Mutations in an antibody Fv designed against a Bacillales PqqD family protein

Target, a PqqD family protein from Bacillales (residues cited without a prefix): MSQTQTRLLIRNEHVESEMIGNEWILLNMKEHVATKLNELGGYIWSIIPEYGHMEGIIEKIAEEYDIDRHTAEQDVKPFIEELLGSGLLTYAG

Starting Fv (heavy chain H: and light chain L:, each numbered sequentially): VH: EVQLVQSGAEVKKPGASVKVSCKASGYTFTDYAIHWVRQAPGQGLEWIGYINLRSGSTTYRRKFQGRVTMTADTSTSTVYMELSSLRSEDTAVYYCARNSKVAPPPGDLLYWGQGTLVTVSS VL: DVQVTQSPSSLSASVGDRVTITCRSSQSLDDGNRKSDLSWYLHKPGKAPQLLIYETSNRASGVPDRFSGSGSGTDFTLTISSLQPEDFATYYCQQPNIYPTTFGQGTKVEIK

The predicted pose of the binder on its target:
Amino acid sequence: MSQTQTRLLIRNEHVESEMIGNEWILLNMKEHVATKLNELGGYIWSIIPEYGHMEGIIEKIAEEYDIDRHTAEQDVKPFIEELLGSGLLTYAG
Amino acid sequence: EVQLVQSGAEVKKPGASVKVSCKASGYTFTDYAIHWVRQAPGQGLEWIGYINLRSGSTTYRRKFQGRVTMTADTSTSTVYMELSSLRSEDTAVYYCARNSKVAPPPGDLLYWGQGTLVTVSS
Amino acid sequence: DVQVTQSPSSLSASVGDRVTITCRSSQSLDDGNRKSDLSWYLHKPGKAPQLLIYETSNRASGVPDRFSGSGSGTDFTLTISSLQPEDFATYYCQQPNIYPTTFGQGTKVEIK
């Protein structure tokens, strides 16, 4: 298991998030963009504080949606990488 | 061959909405993001936002937040951009463009649609 | 927002001339690896923009070797070593990685 998959993920402190209707809206106050997440992305976003790292999030999604771990990983991993690449998430030090 | 083919020109009144389509072919649709960029007459290029086709997330420049919606239909490999509450300054050529690398996107844009002129006039 | 500003806004040149266009960013485009990422585009009226240079100095596929890019930090350059008739166009730089991604105001290269 790579060290990046077990490192703690944290929401960027400059990102404010709010659920409007059934959609999460993420506002990066520093970069002046807004990101809207679909239902799955919003759920993943909401559980990051509790499940902490890539593997924990993958396991929770597999359990919640009653799917195998490989299928959950295919959905979760690229999404987390998108959030990291866009600066909405960071790794804790 | 990667191609992005956009819907035709539109003429709208202020306050209306416009929905521009962008049909993609020649690659795995869900592996990339589609960005939208516009150019008003006599002006430079202005980035509007993108939709990530794998995750379904959308990211918009703040000035367009609340007026722009990007959606996709994976069964037809088509992305849509809807801009509401149109004003005369929204008159522009609107381009869809695909990023160069598999998502998450860097913002360098390798493949472009032919452009769609949207004219907003009374 | 990160502003990128091109110089000059326009220029007149002849076929065969060497053309240099600069792009200056309002903040460093270096990442933590001392790499800078800036893109250049060519745009002709009635056509879609065409990516010329990505990651500061890499030519996109099919772009002739007379086009070259260089720079780092806040200062970047596009050079056309020997201008050809098809190179008369407007050129844009773009900082692609700091959202919102932004383009320069353009440099129009015209026939003298």

Every structure and effect on binding described here was predicted by computation, not measured.

Design 1. H:Ser55→Asp + L:Tyr99→Val was predicted to be highly damaging relative to the starting Fv, the initial template. In CDR-H2, H:Ser55 had hydrogen-bonded to Glu82, made a backbone hydrogen bond with Asn38 and rested against Phe79, while L:Tyr99 in CDR-L3 had contacted Val33. The variant could not be placed reliably on the target. Repulsion between the new aspartate and Glu82 was a plausible cause, although the two mutations were not separated.

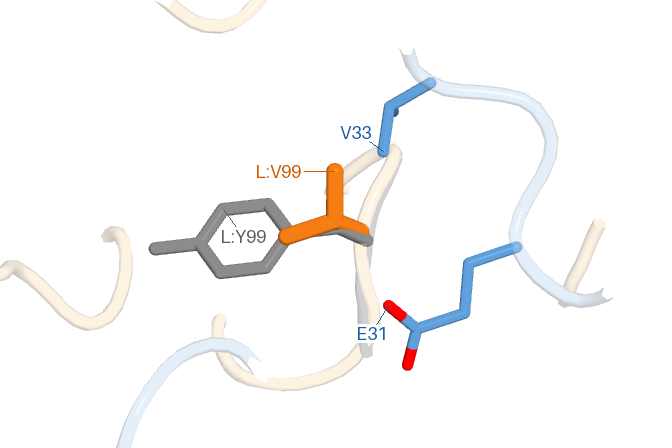
L:Tyr99→Val overlaid on the template's pose near Glu31 and Val33, with the old side chain gray, the new one orange and target residues blue. The close-ups each come from a single predicted structure, whose polar contacts are dashed; the discussion ignores those that don't recur across predictions.

Design 2. H:Arg54→His + H:Ser57→Arg ranked far worse than the template. Of these CDR-H2 residues, H:Arg54 had lain against Pro78 and H:Ser57 had hydrogen-bonded to Glu82. No dependable binding mode emerged, so it could only be inferred that the long, charged arginine suited the serine's site poorly.

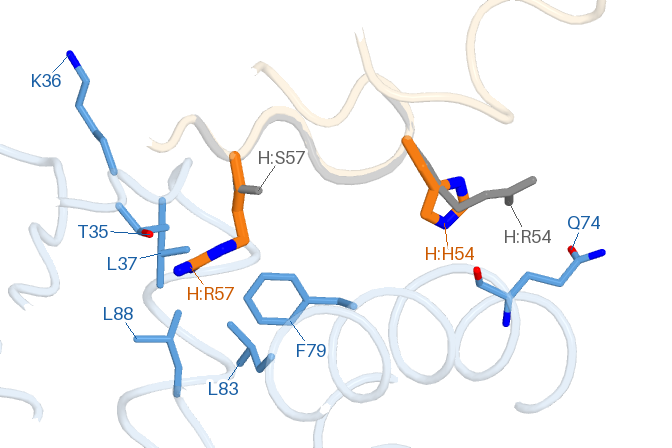
H:Arg54→His + H:Ser57→Arg superposed on the template's pose, with Thr35, Leu37, Gln74, Phe79 and Leu83.

Design 3. H:Ser57→Met + L:Gly32→Asp was predicted to be strongly beneficial and became the template. H:Met57 gave up the serine's hydrogen bond to Glu82 and instead nestled among Thr35, Leu37, Glu82 and Leu83. H:Tyr50 gained a hydrogen bond to Glu82, H:Tyr60 replaced H:Gln65 against Ala34, and H:Arg54 loosened from Pro78. The flexible, nonpolar methionine probably filled a partly hydrophobic site while Glu82 found another donor. Neither residue at L:32, in CDR-L1, held a persistent target contact, but a contribution from that mutation could not be excluded.

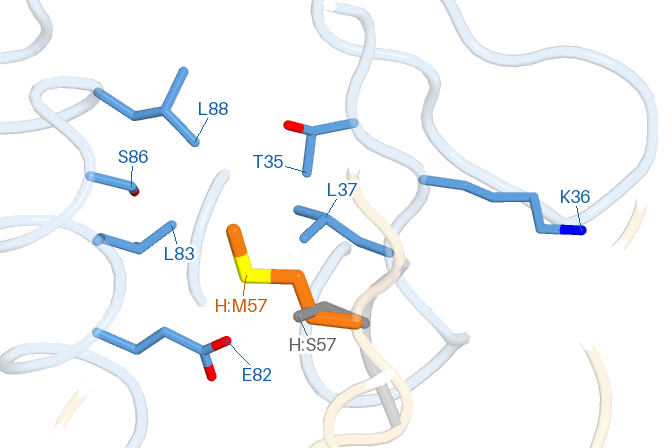
H:Ser57→Met among Thr35, Leu37, Glu82 and Leu83.

Design 4. H:Thr59→Val + L:Pro100→Ile was predicted to be very harmful. H:Thr59 had hydrogen-bonded to Thr35 and touched Val33; valine, similar in shape but lacking the hydroxyl, merely leaned on Thr35. L:Ile100 kept the proline's contact with Val33 and L:Tyr99 reached Glu31, but L:Asp1 lost its hydrogen bond and packing with His32, and H:Arg62 left Val33. Either the missing hydroxyl or the disturbance around His32 could have been responsible.

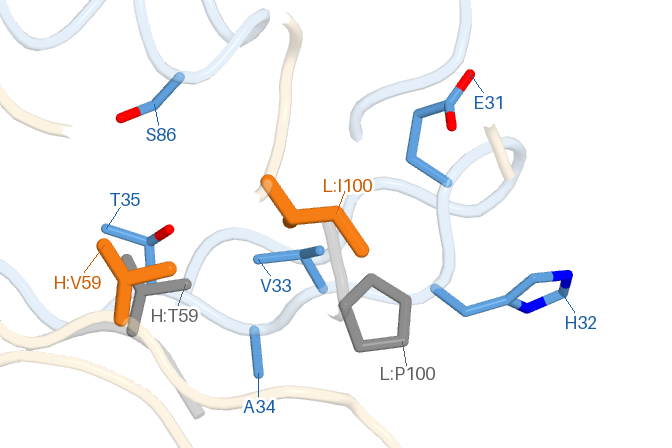
H:Thr59→Val + L:Pro100→Ile beside the target segment from Glu31 to Thr35.

Design 5. With H:Tyr50→Val + H:Met57→Arg, the Fv ranked far worse. The mutations removed both the tyrosine hydroxyl that had bonded to Glu82 and the methionine that had fitted against Leu37 and Leu83. The resulting complex was too uncertain for new contacts to be assigned.

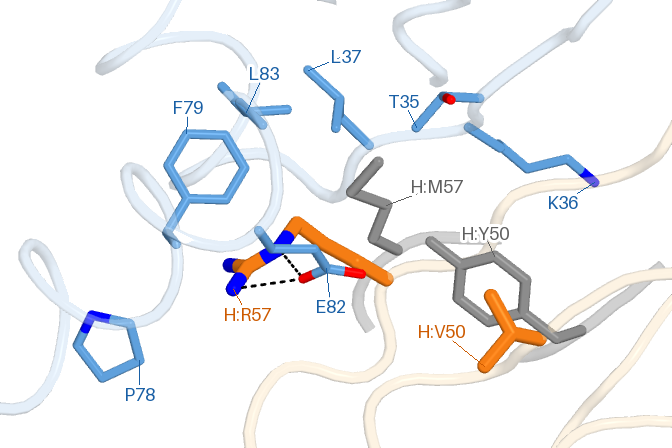
H:Tyr50→Val + H:Met57→Arg with Thr35, Leu37, Phe79, Glu82 and Leu83.

Design 6. H:Asn52→Asp + H:Pro105→Ser was predicted to be severely deleterious. H:Asn52 had hydrogen-bonded to Glu82, whereas aspartate set a negative charge beside that carboxylate, and the bond from H:Ser55 to Glu82 also disappeared. In CDR-H3, H:Ser105 formed a backbone hydrogen bond with Glu82, which the proline had only grazed. Neither this nor added packing on Pro78 and Phe79 compensated, suggesting that repulsion and the lost donors dominated.

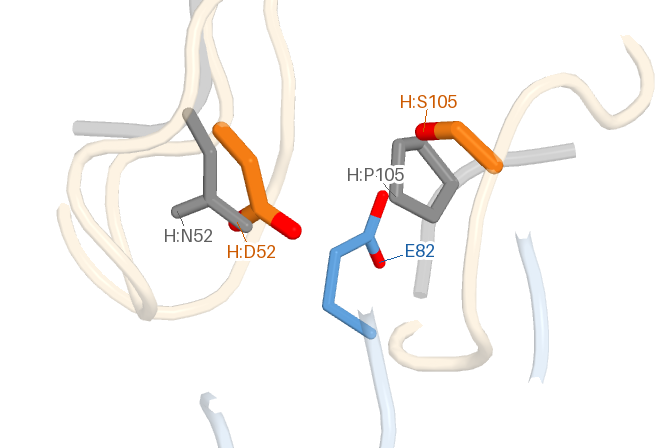
H:Asn52→Asp + H:Pro105→Ser around Glu82.

Design 7. H:Ser55→Asp + H:Thr59→Pro ranked far worse than the template. H:Asp55 retained the backbone bond with Asn38 and met Phe79, but confronted Glu82 with a like charge in place of a hydrogen bond. H:Pro59 touched Thr35 without bonding to it and no longer reached Val33, from which H:Arg62 also withdrew. Each mutation thus removed a bonding hydroxyl, and both may have contributed.

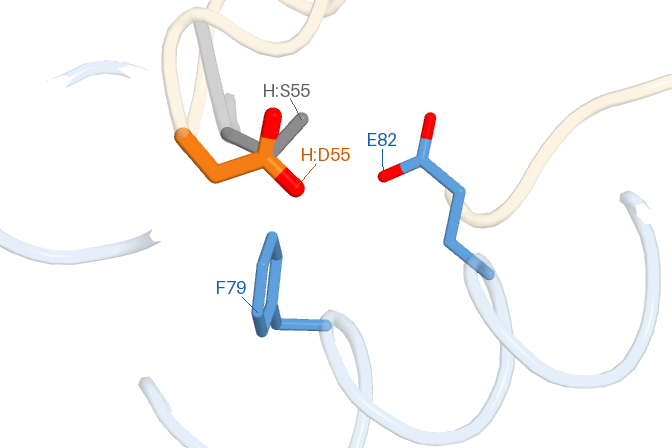
H:Ser55→Asp next to Phe79 and Glu82.

Design 8. H:Ser55→Gly + H:Pro105→Ser was predicted to be harmful. Glycine preserved the backbone bond with Asn38 but had no side chain to offer Glu82. H:Ser105 this time made no lasting target contact, where the proline had brushed Glu82. The penalty was smaller than in the designs carrying H:Asp55, consistent with a missing donor costing less than an opposing carboxylate, although the accompanying mutations differed.

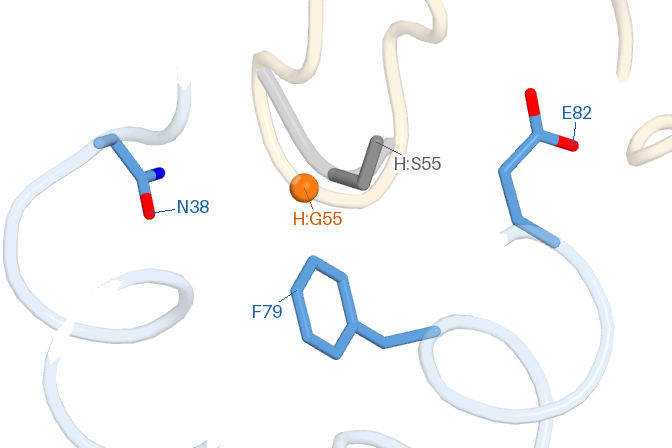
H:Ser55→Gly with Asn38, Phe79 and Glu82.

Design 9. The pair H:Asn52→Phe + H:Thr59→Tyr was predicted to be highly damaging. Two small polar residues, previously hydrogen-bonded to Glu82 and Thr35 respectively, gave way to aromatic rings. Crowding and the loss of those bonds were likely explanations, but no trustworthy arrangement of the complex was available to confirm them.

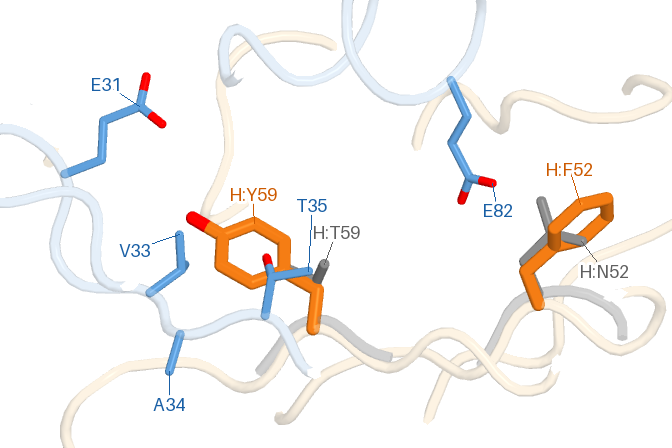
H:Asn52→Phe + H:Thr59→Tyr laid onto the template's pose, with Val33, Thr35 and Glu82.

Design 10. H:Met57→Arg + H:Thr58→Gln ranked far worse. H:Arg57 stayed against Thr35 and Leu37 and formed a salt bridge with Glu82, but lacked the methionine's contact with Leu83. H:Tyr50 lost its bond to Glu82, and H:Pro104 left Glu81. H:Gln58 kept the main-chain hydrogen bond with Lys36 and added packing there. The salt bridge apparently did not repay the cost of placing a charge in a partly nonpolar site and displacing an existing donor.

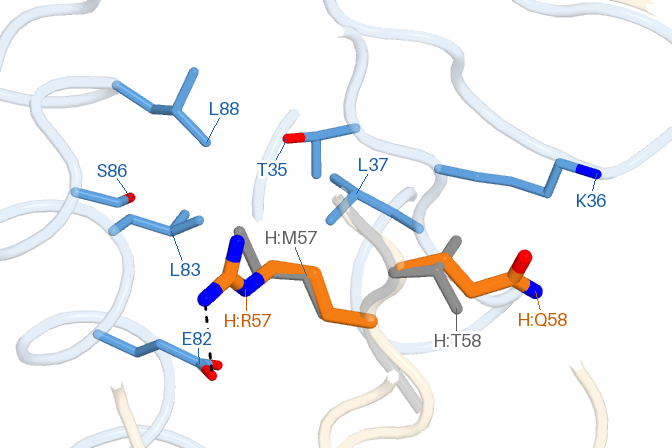
H:Met57→Arg + H:Thr58→Gln with Thr35, Lys36, Leu37, Glu82 and Leu83.

Design 11. H:Ala103→Ser + L:Tyr99→Leu was predicted to be helpful, and both mutations entered the template. L:Tyr99 had contacted Val33 and Ser86, of which leucine retained only Ser86 in this model. Position H:103 in CDR-H3 made no stable target contact before or after. Elsewhere, H:Gln65 reached Leu27 and H:Pro104 moved off Glu81. These small shifts did not clearly explain the gain.

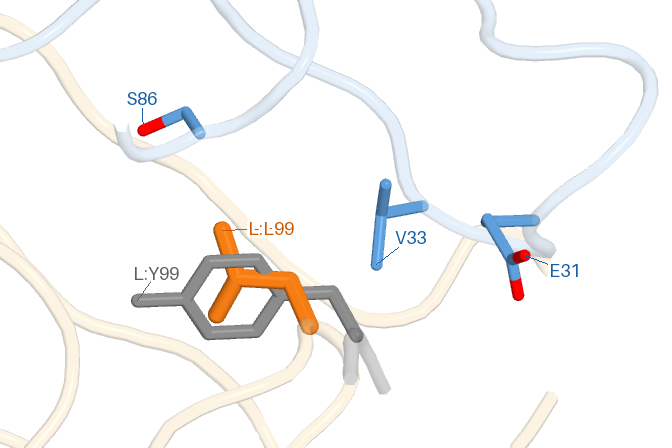
L:Tyr99→Leu near Glu31, Val33 and Ser86.

Design 12. H:Arg54→Phe + L:Ile98→Ser was predicted to be neutral, and the template was left unchanged. Arginine had only skimmed Gln74 and Pro78, whereas phenylalanine settled against Pro78, a common pairing of aromatic and proline rings. H:Thr59 also gained contact with Val33, and neither residue at L:98 engaged the target consistently. The added packing was either worth little or offset by the light-chain mutation.

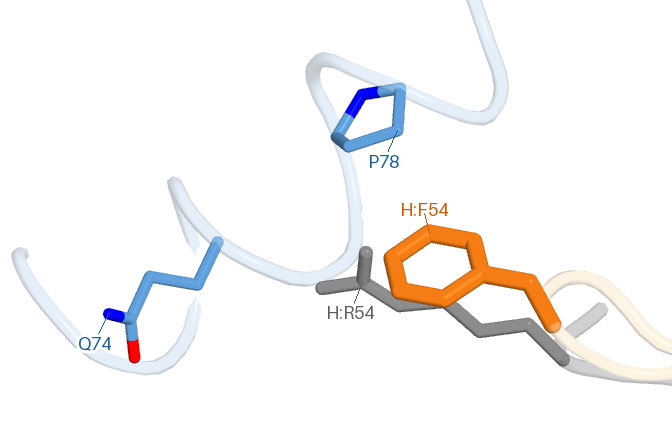
H:Arg54→Phe beside Gln74 and Pro78.

Design 13. H:Leu53→Pro + H:Arg54→Phe ranked worse than the template. H:Phe54 again met Pro78, while position H:53 remained without a regular target partner. Packing was redistributed: H:Trp47 and H:Thr59 replaced H:Arg62 on Val33, and H:Gln65 moved from Leu27 to Ala34, where H:Tyr60 lost its packing. Because H:Phe54 had been tolerated in design 12, a restriction of the CDR-H2 backbone by proline was the likelier cause.

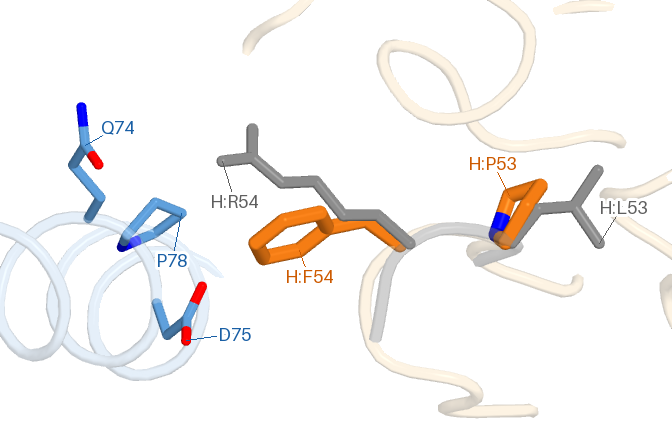
H:Leu53→Pro + H:Arg54→Phe with Gln74, Asp75 and Pro78.

Design 14. H:Arg54→Phe + H:Lys101→Arg was predicted to be deleterious. The phenylalanine lay on Pro78 as before, and neither lysine nor arginine at H:101 in CDR-H3 held on to the target. However, H:Arg62 lost a hydrogen bond to the Asn28 backbone, and both it and H:Gln65 parted from Leu27. An indirect effect of H:Arg101 was possible, but the contacts did not reveal a mechanism.

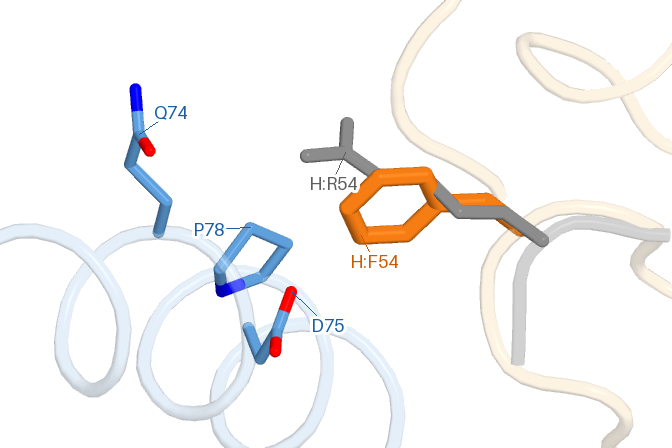
H:Arg54→Phe near Gln74, Asp75 and Pro78.

Design 15. H:Arg54→Phe + H:Thr58→Ile was predicted to be advantageous and was adopted as the template. H:Phe54 rested on Pro78, while H:Ile58 preserved the main-chain bond with Lys36 and additionally packed against that residue, presumably along its aliphatic portion. H:Met57 extended its contacts to Phe79, and H:Gln65 left Leu27. Comparison with the other H:Phe54 designs pointed toward the isoleucine or the combination, although H:Ile58 was never examined alone.

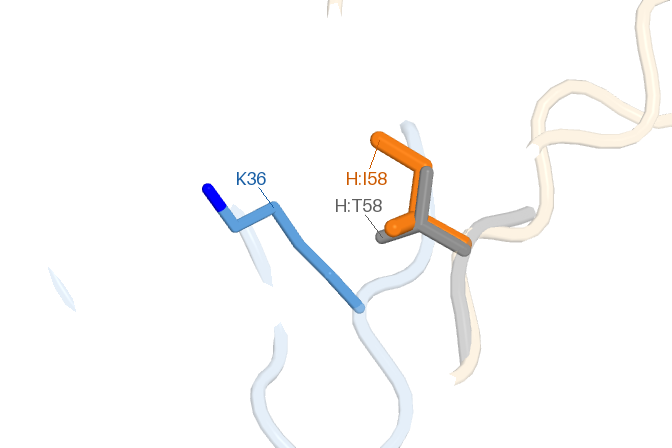
H:Thr58→Ile beside Lys36.

Design 16. The combination H:Tyr50→Asn + H:Met57→Lys ranked far worse. The shorter H:Asn50 did not reproduce the tyrosine's hydrogen bond to Glu82. H:Lys57 formed a salt bridge with Glu82 and still touched Thr35 and Leu37, but not Phe79 or Leu83. Among other rearrangements, H:Pro104 left Glu82 and H:Arg62 left Met29. As in design 10, a charge pair seemed a poor substitute for nonpolar packing together with the tyrosine's bond.

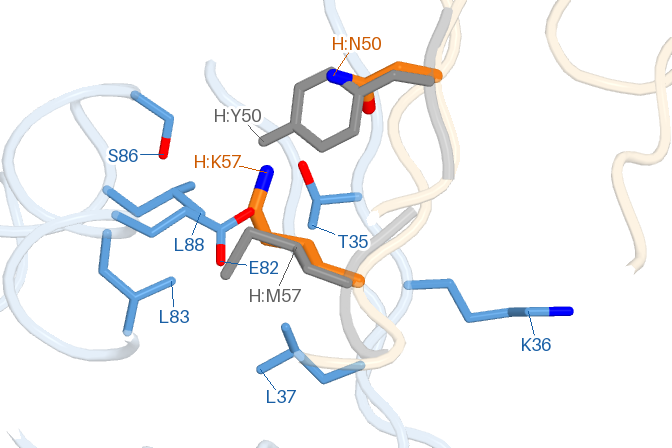
H:Tyr50→Asn + H:Met57→Lys with Thr35, Leu37, Glu82 and Leu83.

Design 17. L:Asn97→Ser + L:Pro100→Ala, both in CDR-L3, was predicted to be damaging. L:Ser97 lost the asparagine's marginal contact with Gly85, and L:Ala100 only grazed Glu31 and Val33, whereas proline had sat against Val33. L:Leu99 gained contact with Glu31, but L:Asp1 lost its hydrogen bonds to His32 and H:Arg62 left Val33. Similar losses in design 4 suggested that L:Pro100 helped to organize this edge of the interface.

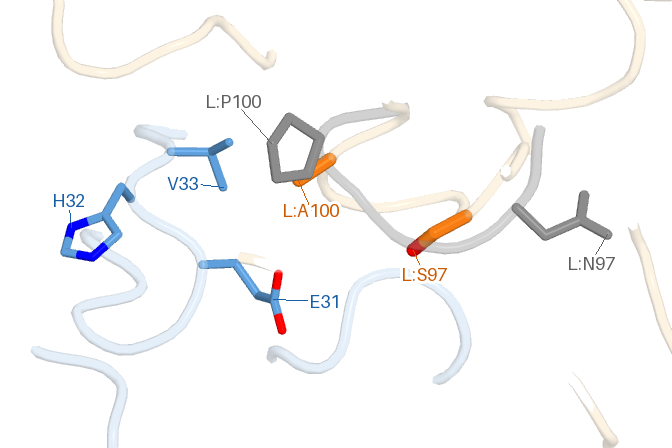
L:Asn97→Ser + L:Pro100→Ala with Glu31, His32 and Val33.

The best Fv overall was design 15, which ranked far better than the start and had a confidently predicted interface. It carried H:Arg54→Phe + H:Ser57→Met + H:Thr58→Ile + H:Ala103→Ser + L:Gly32→Asp + L:Tyr99→Leu.

Final sequence: VH: EVQLVQSGAEVKKPGASVKVSCKASGYTFTDYAIHWVRQAPGQGLEWIGYINLFSGMITYRRKFQGRVTMTADTSTSTVYMELSSLRSEDTAVYYCARNSKVSPPPGDLLYWGQGTLVTVSS VL: DVQVTQSPSSLSASVGDRVTITCRSSQSLDDDNRKSDLSWYLHKPGKAPQLLIYETSNRASGVPDRFSGSGSGTDFTLTISSLQPEDFATYYCQQPNILPTTFGQGTKVEIK

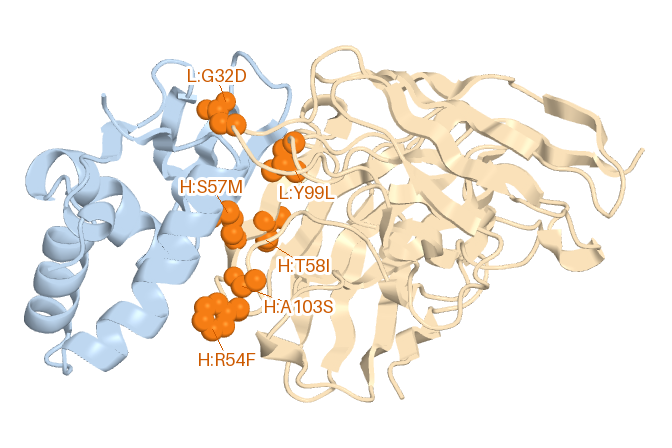
The whole final complex, with the target pale blue, the Fv pale orange and the side chains that differ from the start as orange spheres.

Against this target, the predictions favored an interface carried mainly by CDR-H2. Helical Glu82 was best served by neutral hydrogen-bond donors, namely H:Tyr50, H:Asn52 and H:Ser55, with H:Pro104 and H:Pro105 packed alongside. At H:57 they favored a flexible, nonpolar side chain spanning strand residues Thr35 and Leu37 and helix residues Phe79 and Leu83. An aromatic ring at H:54 fitted Pro78, but showed no demonstrable benefit of its own.

Along the target strand, the preferred arrangement kept main-chain hydrogen bonds from H:Ile58 to Lys36 and from framework residues H:Tyr60 and H:Arg62 to Ala34 and the adjoining His32, respectively. It included a nonpolar side chain at H:58 and a small hydroxyl-bearing one at H:59 for Thr35. On the light chain, L:Leu99 and L:Pro100 covered Val33 in the final model, and L:Asp1 bonded to His32.

Although mutations were always assessed in pairs, the predictions consistently disfavored designs with acidic residues at H:52 or H:55, basic residues at H:57 even when they formed a salt bridge, aromatic bulk at H:52 and H:59, or any tested replacement of H:Tyr50, H:Thr59 or L:Pro100.